# Mutations in a nanobody directed at an Asgard Sm domain-containing protein

The nanobody studied here covers a surface made largely of β-strands on an Sm domain-containing protein from the Asgard group. The strands expose aromatic and aliphatic side chains, while the adjoining loops supply charged and polar ones. Nothing has been assayed: all structures and effects on binding are model predictions.

Target sequence: MSMSSIPVNSLRKALNKQVIIRLKDNVRYKGKLVSFDQNMNVWLRESTEIIEDEEVASYGDIFVRGNNILFVQVNIEDYPA

Starting nanobody sequence: QVQLQESGGGSVQAGGSLKLSCAASGRTISNSAMGWFRQAPGQDREFVATIFADGYAVYADSVKGRFTISRDNAKNTGYLQMNSLKPEDTAVYYCAASRRDSIWSEGLIDYWGQGTQVTVSS

Structure prediction before any mutation:
């Protein structure tokens, strides 16, 4: 949780945009940020798993527990779908 | 290997209640997320509810306030209490479990039950 702290304003600005989420087990997911809550739980849409900068599997809608997020990468405007 | 077996399905009149059980065998689910999906005829399977190892529960908007998910780790069993049932709740209900406790998605489910029919008559 401590290393996954993200300013709420930065995440709010990323609503309906592509983000990449890295989990504590180092798995990464890219998807459209649909919503989040005060505990940084997030819903992503049209999500894919990222390995070595490549999208390797599609998972659609994903709910991610905030307490397992290392960080969220925002400002991802040109990722292909 | 993990096997999931649903029980508690059946027919009930609108406004009634049912409680589904999902017994896991082969390994404990105490550190896993578990939950329920449902599929009505001619529809895509849809998320209903999930409960994570720490007890945090998430519900689909269509069932929030009427359904309660719970788990009994000592019995390796999850439950779905369904109250105020409506005809649109008619579906086959599938228990699901994931080896991951950080994320929930239909595409990430590792184990599926065979399904139990719930029929709600008007």

In the starting complex, the binder's CDR2 lays F52 and Y56 against target F63 and R65, and its D54 forms a salt bridge with R65. Framework residue F47 rests on target W43. CDR3 pairs its backbone with that of target F63 and R65, and extends side chains to target Y29, Y59, I62 and V64. Each mutant is compared with the parent sequence, meaning the best design at that point. All mutations are in the binder.

## F52L and R100L

F52 in CDR2 lies against target F63 and R65, and R100 in CDR3 hydrogen-bonds to target Y29. With leucine at both positions, predicted binding is far worse than for the parent sequence. The mutant cannot be placed reliably on the target, so its contacts are unknown. Losing an aromatic ring and a polar partner together may be too costly, and neither mutation is kept.

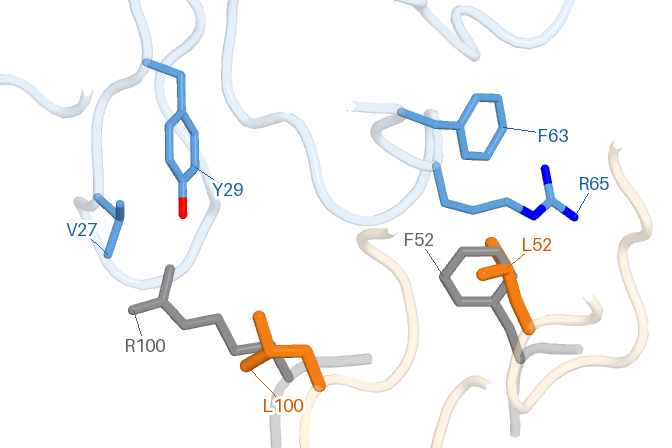
F52L and R100L beside target V27, Y29, F63 and R65, with old side chains in gray, new ones in orange and target residues in blue. These views use one predicted model apiece and draw its polar contacts as dashes; the discussion ignores those that don't recur across predictions.

## G107R

G107 in CDR3 only grazes target Y59. Against the parent sequence, G107R gives stronger predicted binding, and it is carried forward. The arginine lies against Y59, probably covering an aromatic surface that glycine, with no side chain, leaves exposed.

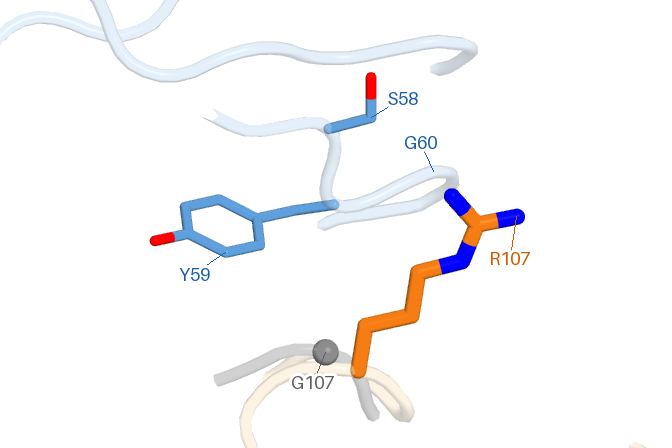
G107R with target S58, Y59 and G60.

## F52Y and I103E

F52 contacts target F63 and R65, while I103 in CDR3 sits among target Y29, I62 and V64. If F52Y and I103E are made, the mutant is expected roughly to match the parent sequence, which stays in place.

Both new residues keep these neighbours, and E103 adds a hydrogen bond to target Y29. Binder R100 loses its own bond to Y29 and gains a salt bridge with target D25. Binder L108 reaches target I62, while binder Y56 loses contacts with target D37 and N41. These gains and losses may cancel.

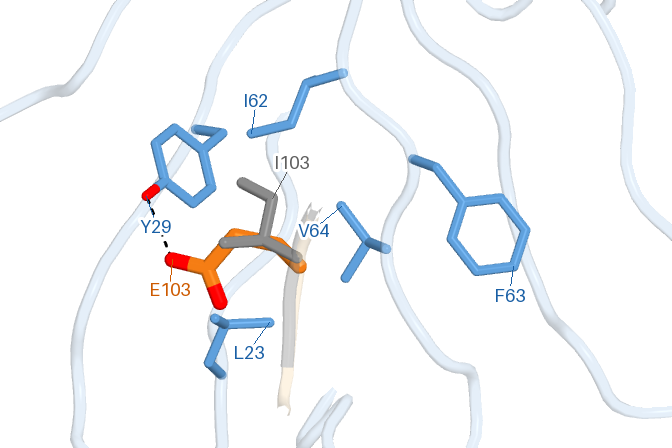
I103E with target L23, Y29, I62, F63 and V64.

## V58Y and I103V

V58 in CDR2 touches target W43 and F63, and I103 touches target Y29, I62 and V64. When the V58Y and I103V mutant is set against the parent sequence, its computed binding is superior, and both mutations are retained.

In this structure Y58 rests on F63, and V103 on Y29 and V64. Neither gains a partner, so the contacts do not explain the improvement or show which mutation supplies it.

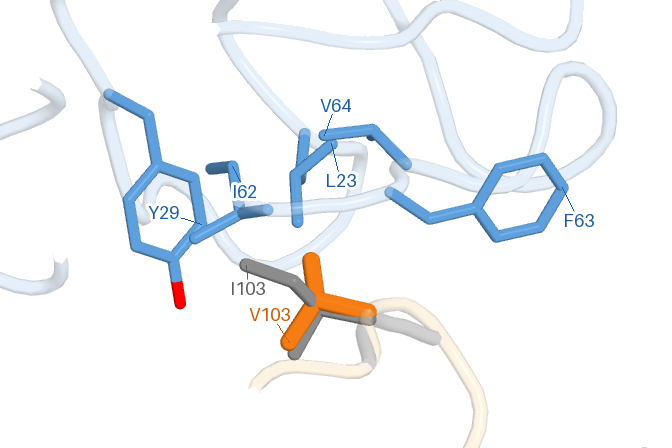
I103V with target L23, Y29, I62, F63 and V64.

## S102Y and S105G

In CDR3, S102 touches target N68 and shares a backbone hydrogen bond with target R65. S105 hydrogen-bonds to the backbone of target Y59 and D61 and contacts I62. Following S102Y and S105G, the nanobody is predicted to bind more tightly, and this mutant becomes the parent sequence.

Y102 preserves the serine's contacts, extends to target L23 and D25, and hydrogen-bonds to D25. G105 only brushes D61 and I62, and binder V103 loses target V64. The tyrosine's reach plausibly outweighs these losses, although glycine may also help by letting the loop adjust.

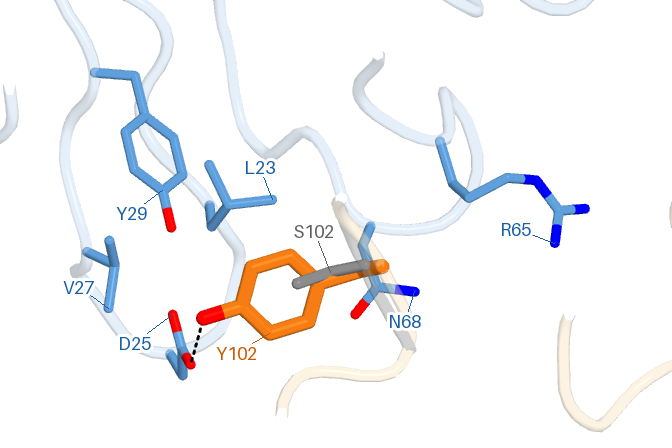
S102Y with target L23, D25, R65, N68 and nearby residues.

## Y102I and R107W

Y102 spans target L23, D25 and N68, and R107 lies on target Y59. Relative to the parent sequence, Y102I with R107W is modelled as binding far worse, and the pair is discarded.

I102 keeps L23, N68 and the backbone bond to target R65, but loses D25. Binder R100 shifts its salt bridge from target E49 to D25, and W107 still contacts Y59. Either the rearranged polar contacts or the bulk of tryptophan could be responsible.

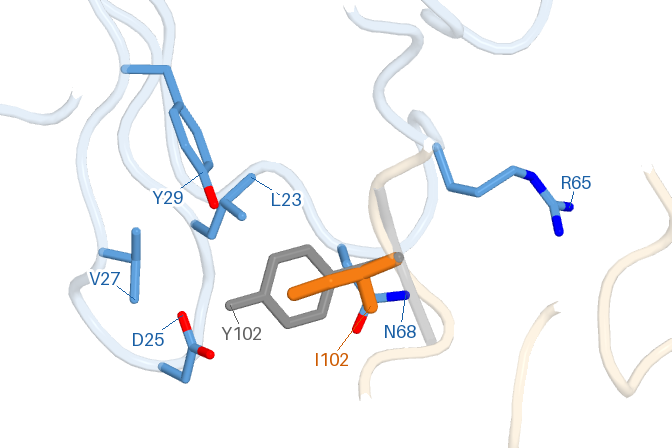
Y102I with target L23, D25, R65, N68 and nearby residues.

## F52W and L108G

F52 meets target F63 and R65, and L108 in CDR3 covers target Y59 and I62. Compared with the parent sequence, F52W with L108G gives much weaker predicted binding and is not kept.

W52 retains the same partners, whereas G108 is left with only a glancing contact to Y59. Binder Y102 also stops packing against target D25. Uncovering the hydrophobic patch beneath the leucine is a likely cause, though the larger ring at position 52 may contribute.

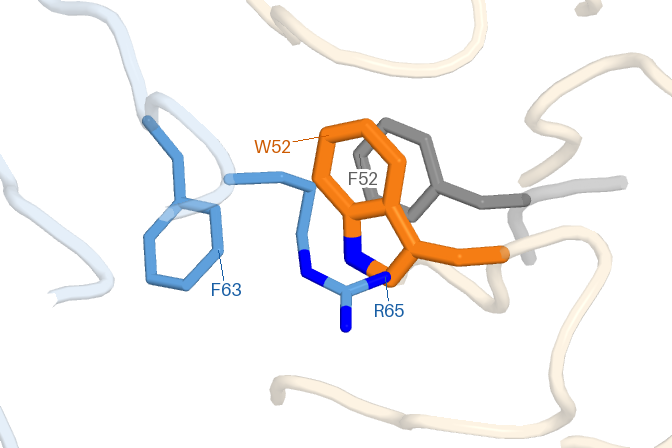
F52W with target F63 and R65.

## R100G

R100 hydrogen-bonds to target Y29 and forms a salt bridge with target E49. If R100G is introduced, the parent sequence is expected to remain the better binder, so arginine stays.

G100 has no lasting contact with the target. Elsewhere, binder V103 regains target V64 and binder Y102 loses its packing against target D25. This single mutation suggests that the arginine's polar contacts are useful, although added loop flexibility could also play a part.

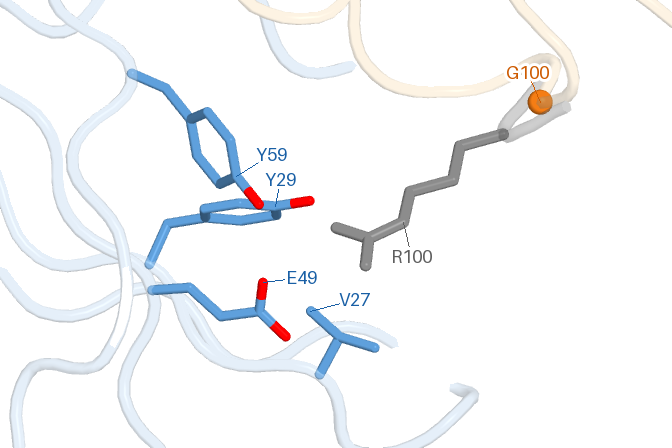
R100G with target V27, Y29, E49 and Y59.

## Y102F and L108G

Y102 hydrogen-bonds to target D25 while touching L23 and N68, and L108 rests on target Y59 and I62. Set against the parent sequence, the Y102F and L108G mutant is far inferior in computed binding and is dropped.

F102, lacking the hydroxyl, loses D25, and G108 makes no persistent contact. Binder V103 loses target Y29, while binder R107 gains target S58. Both mutants carrying L108G fare very poorly, which implicates the leucine without isolating it.

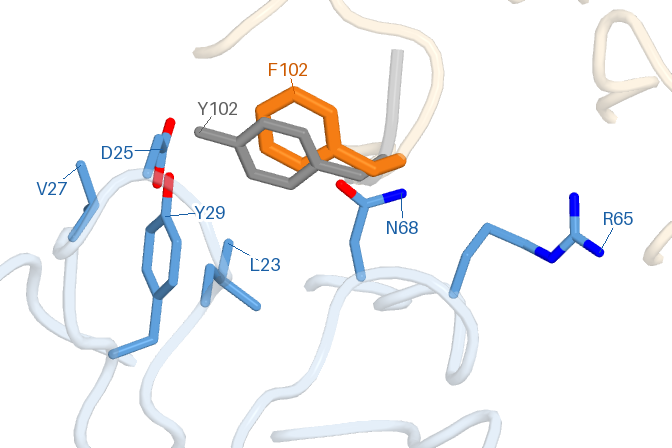
Y102F with target L23, D25, R65, N68 and nearby residues.

## S32Y and S98L

Neither S32 in CDR1 nor S98 in CDR3 is in sustained contact with the target. After S32Y and S98L, the nanobody is predicted to bind more tightly, and both mutations enter the parent sequence.

The new side chains do not engage the target either, although binder R100 now reaches target V27. Direct contacts explain little here. The larger residues might support the loops in their bound shape, but that is conjecture.

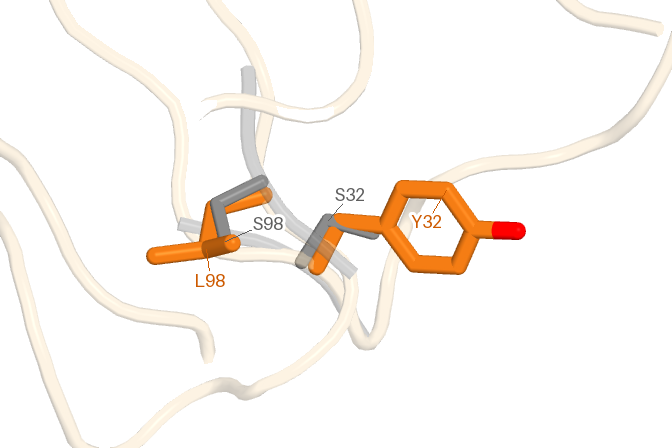
S32Y and S98L, with no target residue near enough to be drawn.

## Y58L

In the current parent sequence, Y58 lies against target W43 and hydrogen-bonds to it. Predicted binding with Y58L is about equivalent, and the tyrosine is retained. L58 contacts target F63 instead, suggesting that packing against one aromatic neighbour can make up for leaving the other, and that the hydrogen bond is dispensable.

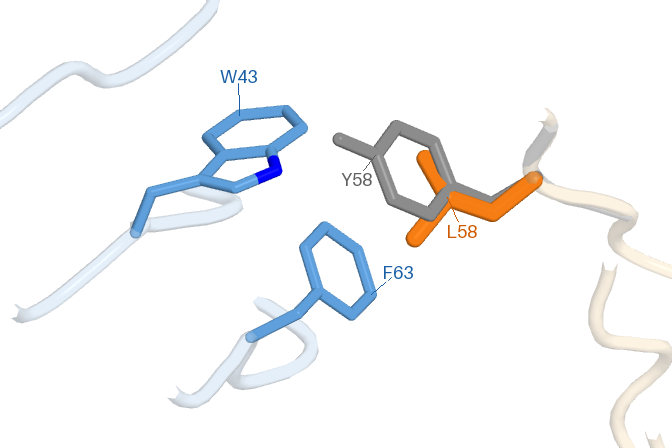
Y58L with target W43 and F63.

## Y58W and Y102L

Y58 engages target W43, and Y102 engages target L23, D25, N68 and the backbone of R65. Against the parent sequence, Y58W with Y102L gives weaker modelled binding, so neither is adopted.

W58 touches W43 and F63 without a hydrogen bond. L102 keeps the tyrosine's packing partners, but exchanges the hydrogen bonds to D25 and R65 for a backbone bond to N68. Binder V103 loses target Y29 and I62, and binder R100 moves from target E49 to D25. Disturbance of CDR3 seems a likely cost, though the two mutations cannot be separated.

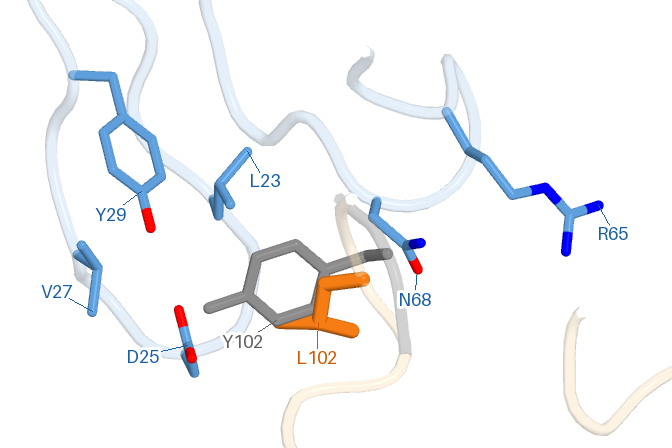
Y102L with target L23, D25, R65, N68 and nearby residues.

## Y102G and R107G

The Y102 side chain contacts target L23, D25 and N68, and that of R107 contacts target Y59. If both become glycine, the parent sequence is predicted to be the better binder, and it is kept.

G102 holds only the backbone bond to target R65, and G107 scarcely reaches Y59. Binder L108 gains target Y29, while binder V103 loses target I62. Lost packing probably explains the decline. The penalty is smaller than for Y102I with R107W, so an ill-fitting side chain may cost more than an absent one.

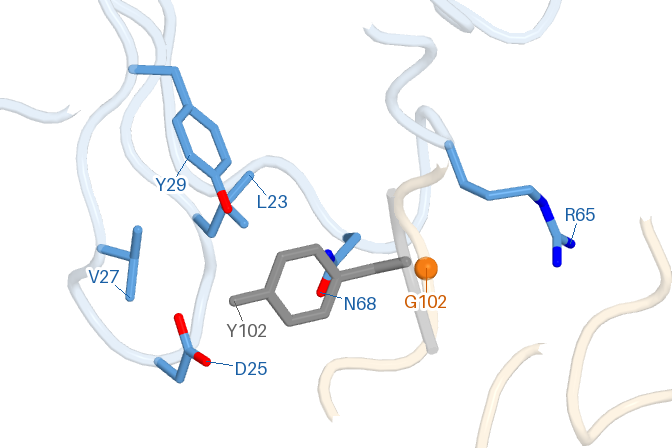
Y102G with target L23, D25, R65, N68 and nearby residues.

## Y58S and W104F

Y58 sits against target W43, and W104 in CDR3 pairs its backbone with that of target F63. When the Y58S and W104F mutant is compared with the parent sequence, its computed binding is inferior, and it is set aside.

S58 touches F63 in place of W43, F104 keeps the backbone bond, and binder R100 loses target V27. Serine may bury too little surface, or the tryptophan may support CDR3 in a way that target contacts do not reveal.

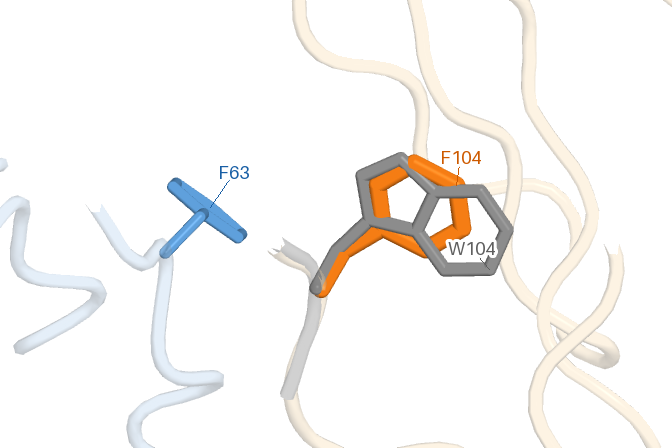
W104F with target F63.

## F52I and R107M

F52 lies across target F63 and R65, and R107 against target Y59. Following F52I and R107M, the nanobody is expected to bind much less tightly, and the parent sequence stands.

I52 keeps F63 but loses R65, while M107 stays on Y59. Binder D54 gains a hydrogen bond to target N67, binder W104 settles against F63, and binder R100 loses target V27. A branched side chain may replace the flat ring poorly, although removing the charge at position 107 could also matter.

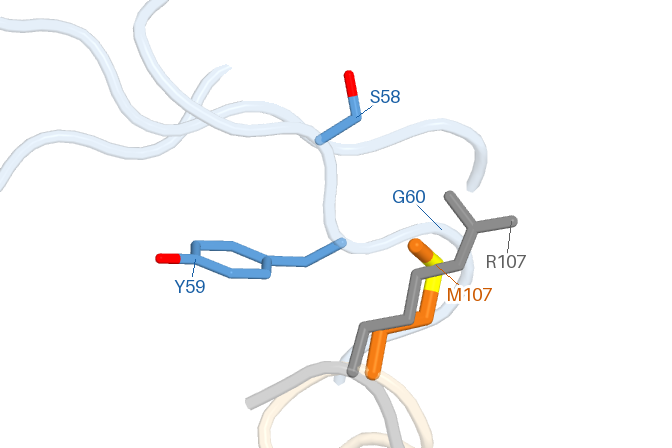
R107M with target S58, Y59 and G60.

## F52V

Here F52, the partner of target F63 and R65, is mutated alone. Relative to the parent sequence, F52V is far worse in predicted binding and is rejected.

V52 reaches R65 but not F63. Binder W104 gains packing against F63, while binder R100 and Y102 lose theirs against target V27 and D25, respectively. Phenylalanine, tyrosine and tryptophan all span F63 and R65, whereas isoleucine and valine do not, so this site probably needs the breadth of an aromatic ring.

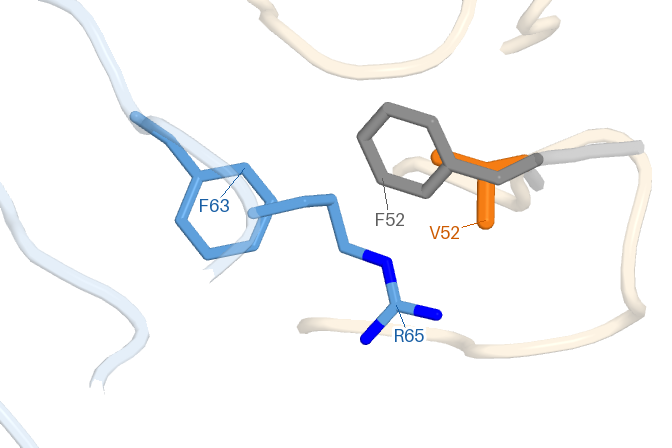
F52V with target F63 and R65.

## The design carrying S32Y, V58Y, S98L, S102Y, I103V, S105G and G107R

The best design overall is the parent sequence established by S32Y and S98L. It is predicted to bind far better than the starting nanobody, and its interface is modelled with confidence.

Final sequence: QVQLQESGGGSVQAGGSLKLSCAASGRTISNYAMGWFRQAPGQDREFVATIFADGYAYYADSVKGRFTISRDNAKNTGYLQMNSLKPEDTAVYYCAALRRDYVWGERLIDYWGQGTQVTVSS

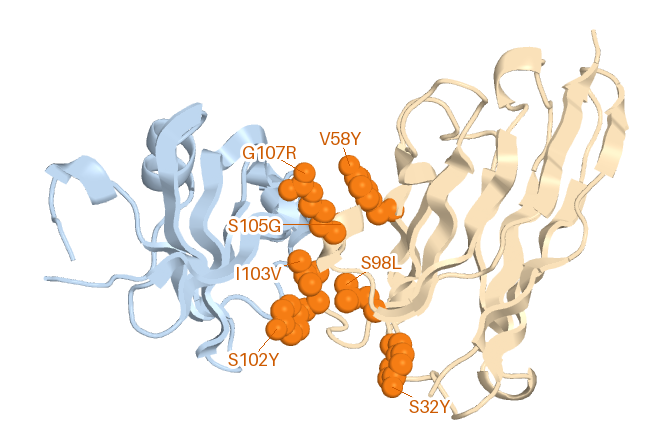
The whole final complex, with the target in pale blue, the binder in pale orange and side chains that differ from the start as orange spheres.

## What this target wants from a binder

In CDR2, the predictions favor phenylalanine at position 52, lying across target F63 and R65, with tyrosine apparently tolerated. Binder D54 and Y56 engage the same patch but are untested by mutation. Position 58 accepts tyrosine or leucine beside target W43 and F63.

In CDR3, they favor backbone pairing from positions 102 and 104 to target R65 and F63. The preferred side chains are arginine at 100 for target Y29 and E49, tyrosine at 102 for target L23, D25 and N68, arginine at 107 for target Y59, and leucine at 108 for target Y59 and I62. Valine suits position 103, which appears fairly permissive. Binder Y32, L98 and G105 accompany gains, but like Y102, V103, W104 and L108, they are supported only by paired mutations.

The predictions argue most directly against valine at 52 and glycine at 100 or 107. With less certainty, they also disfavor other aliphatic residues at 52, replacement of Y102 and removal of the L108 side chain.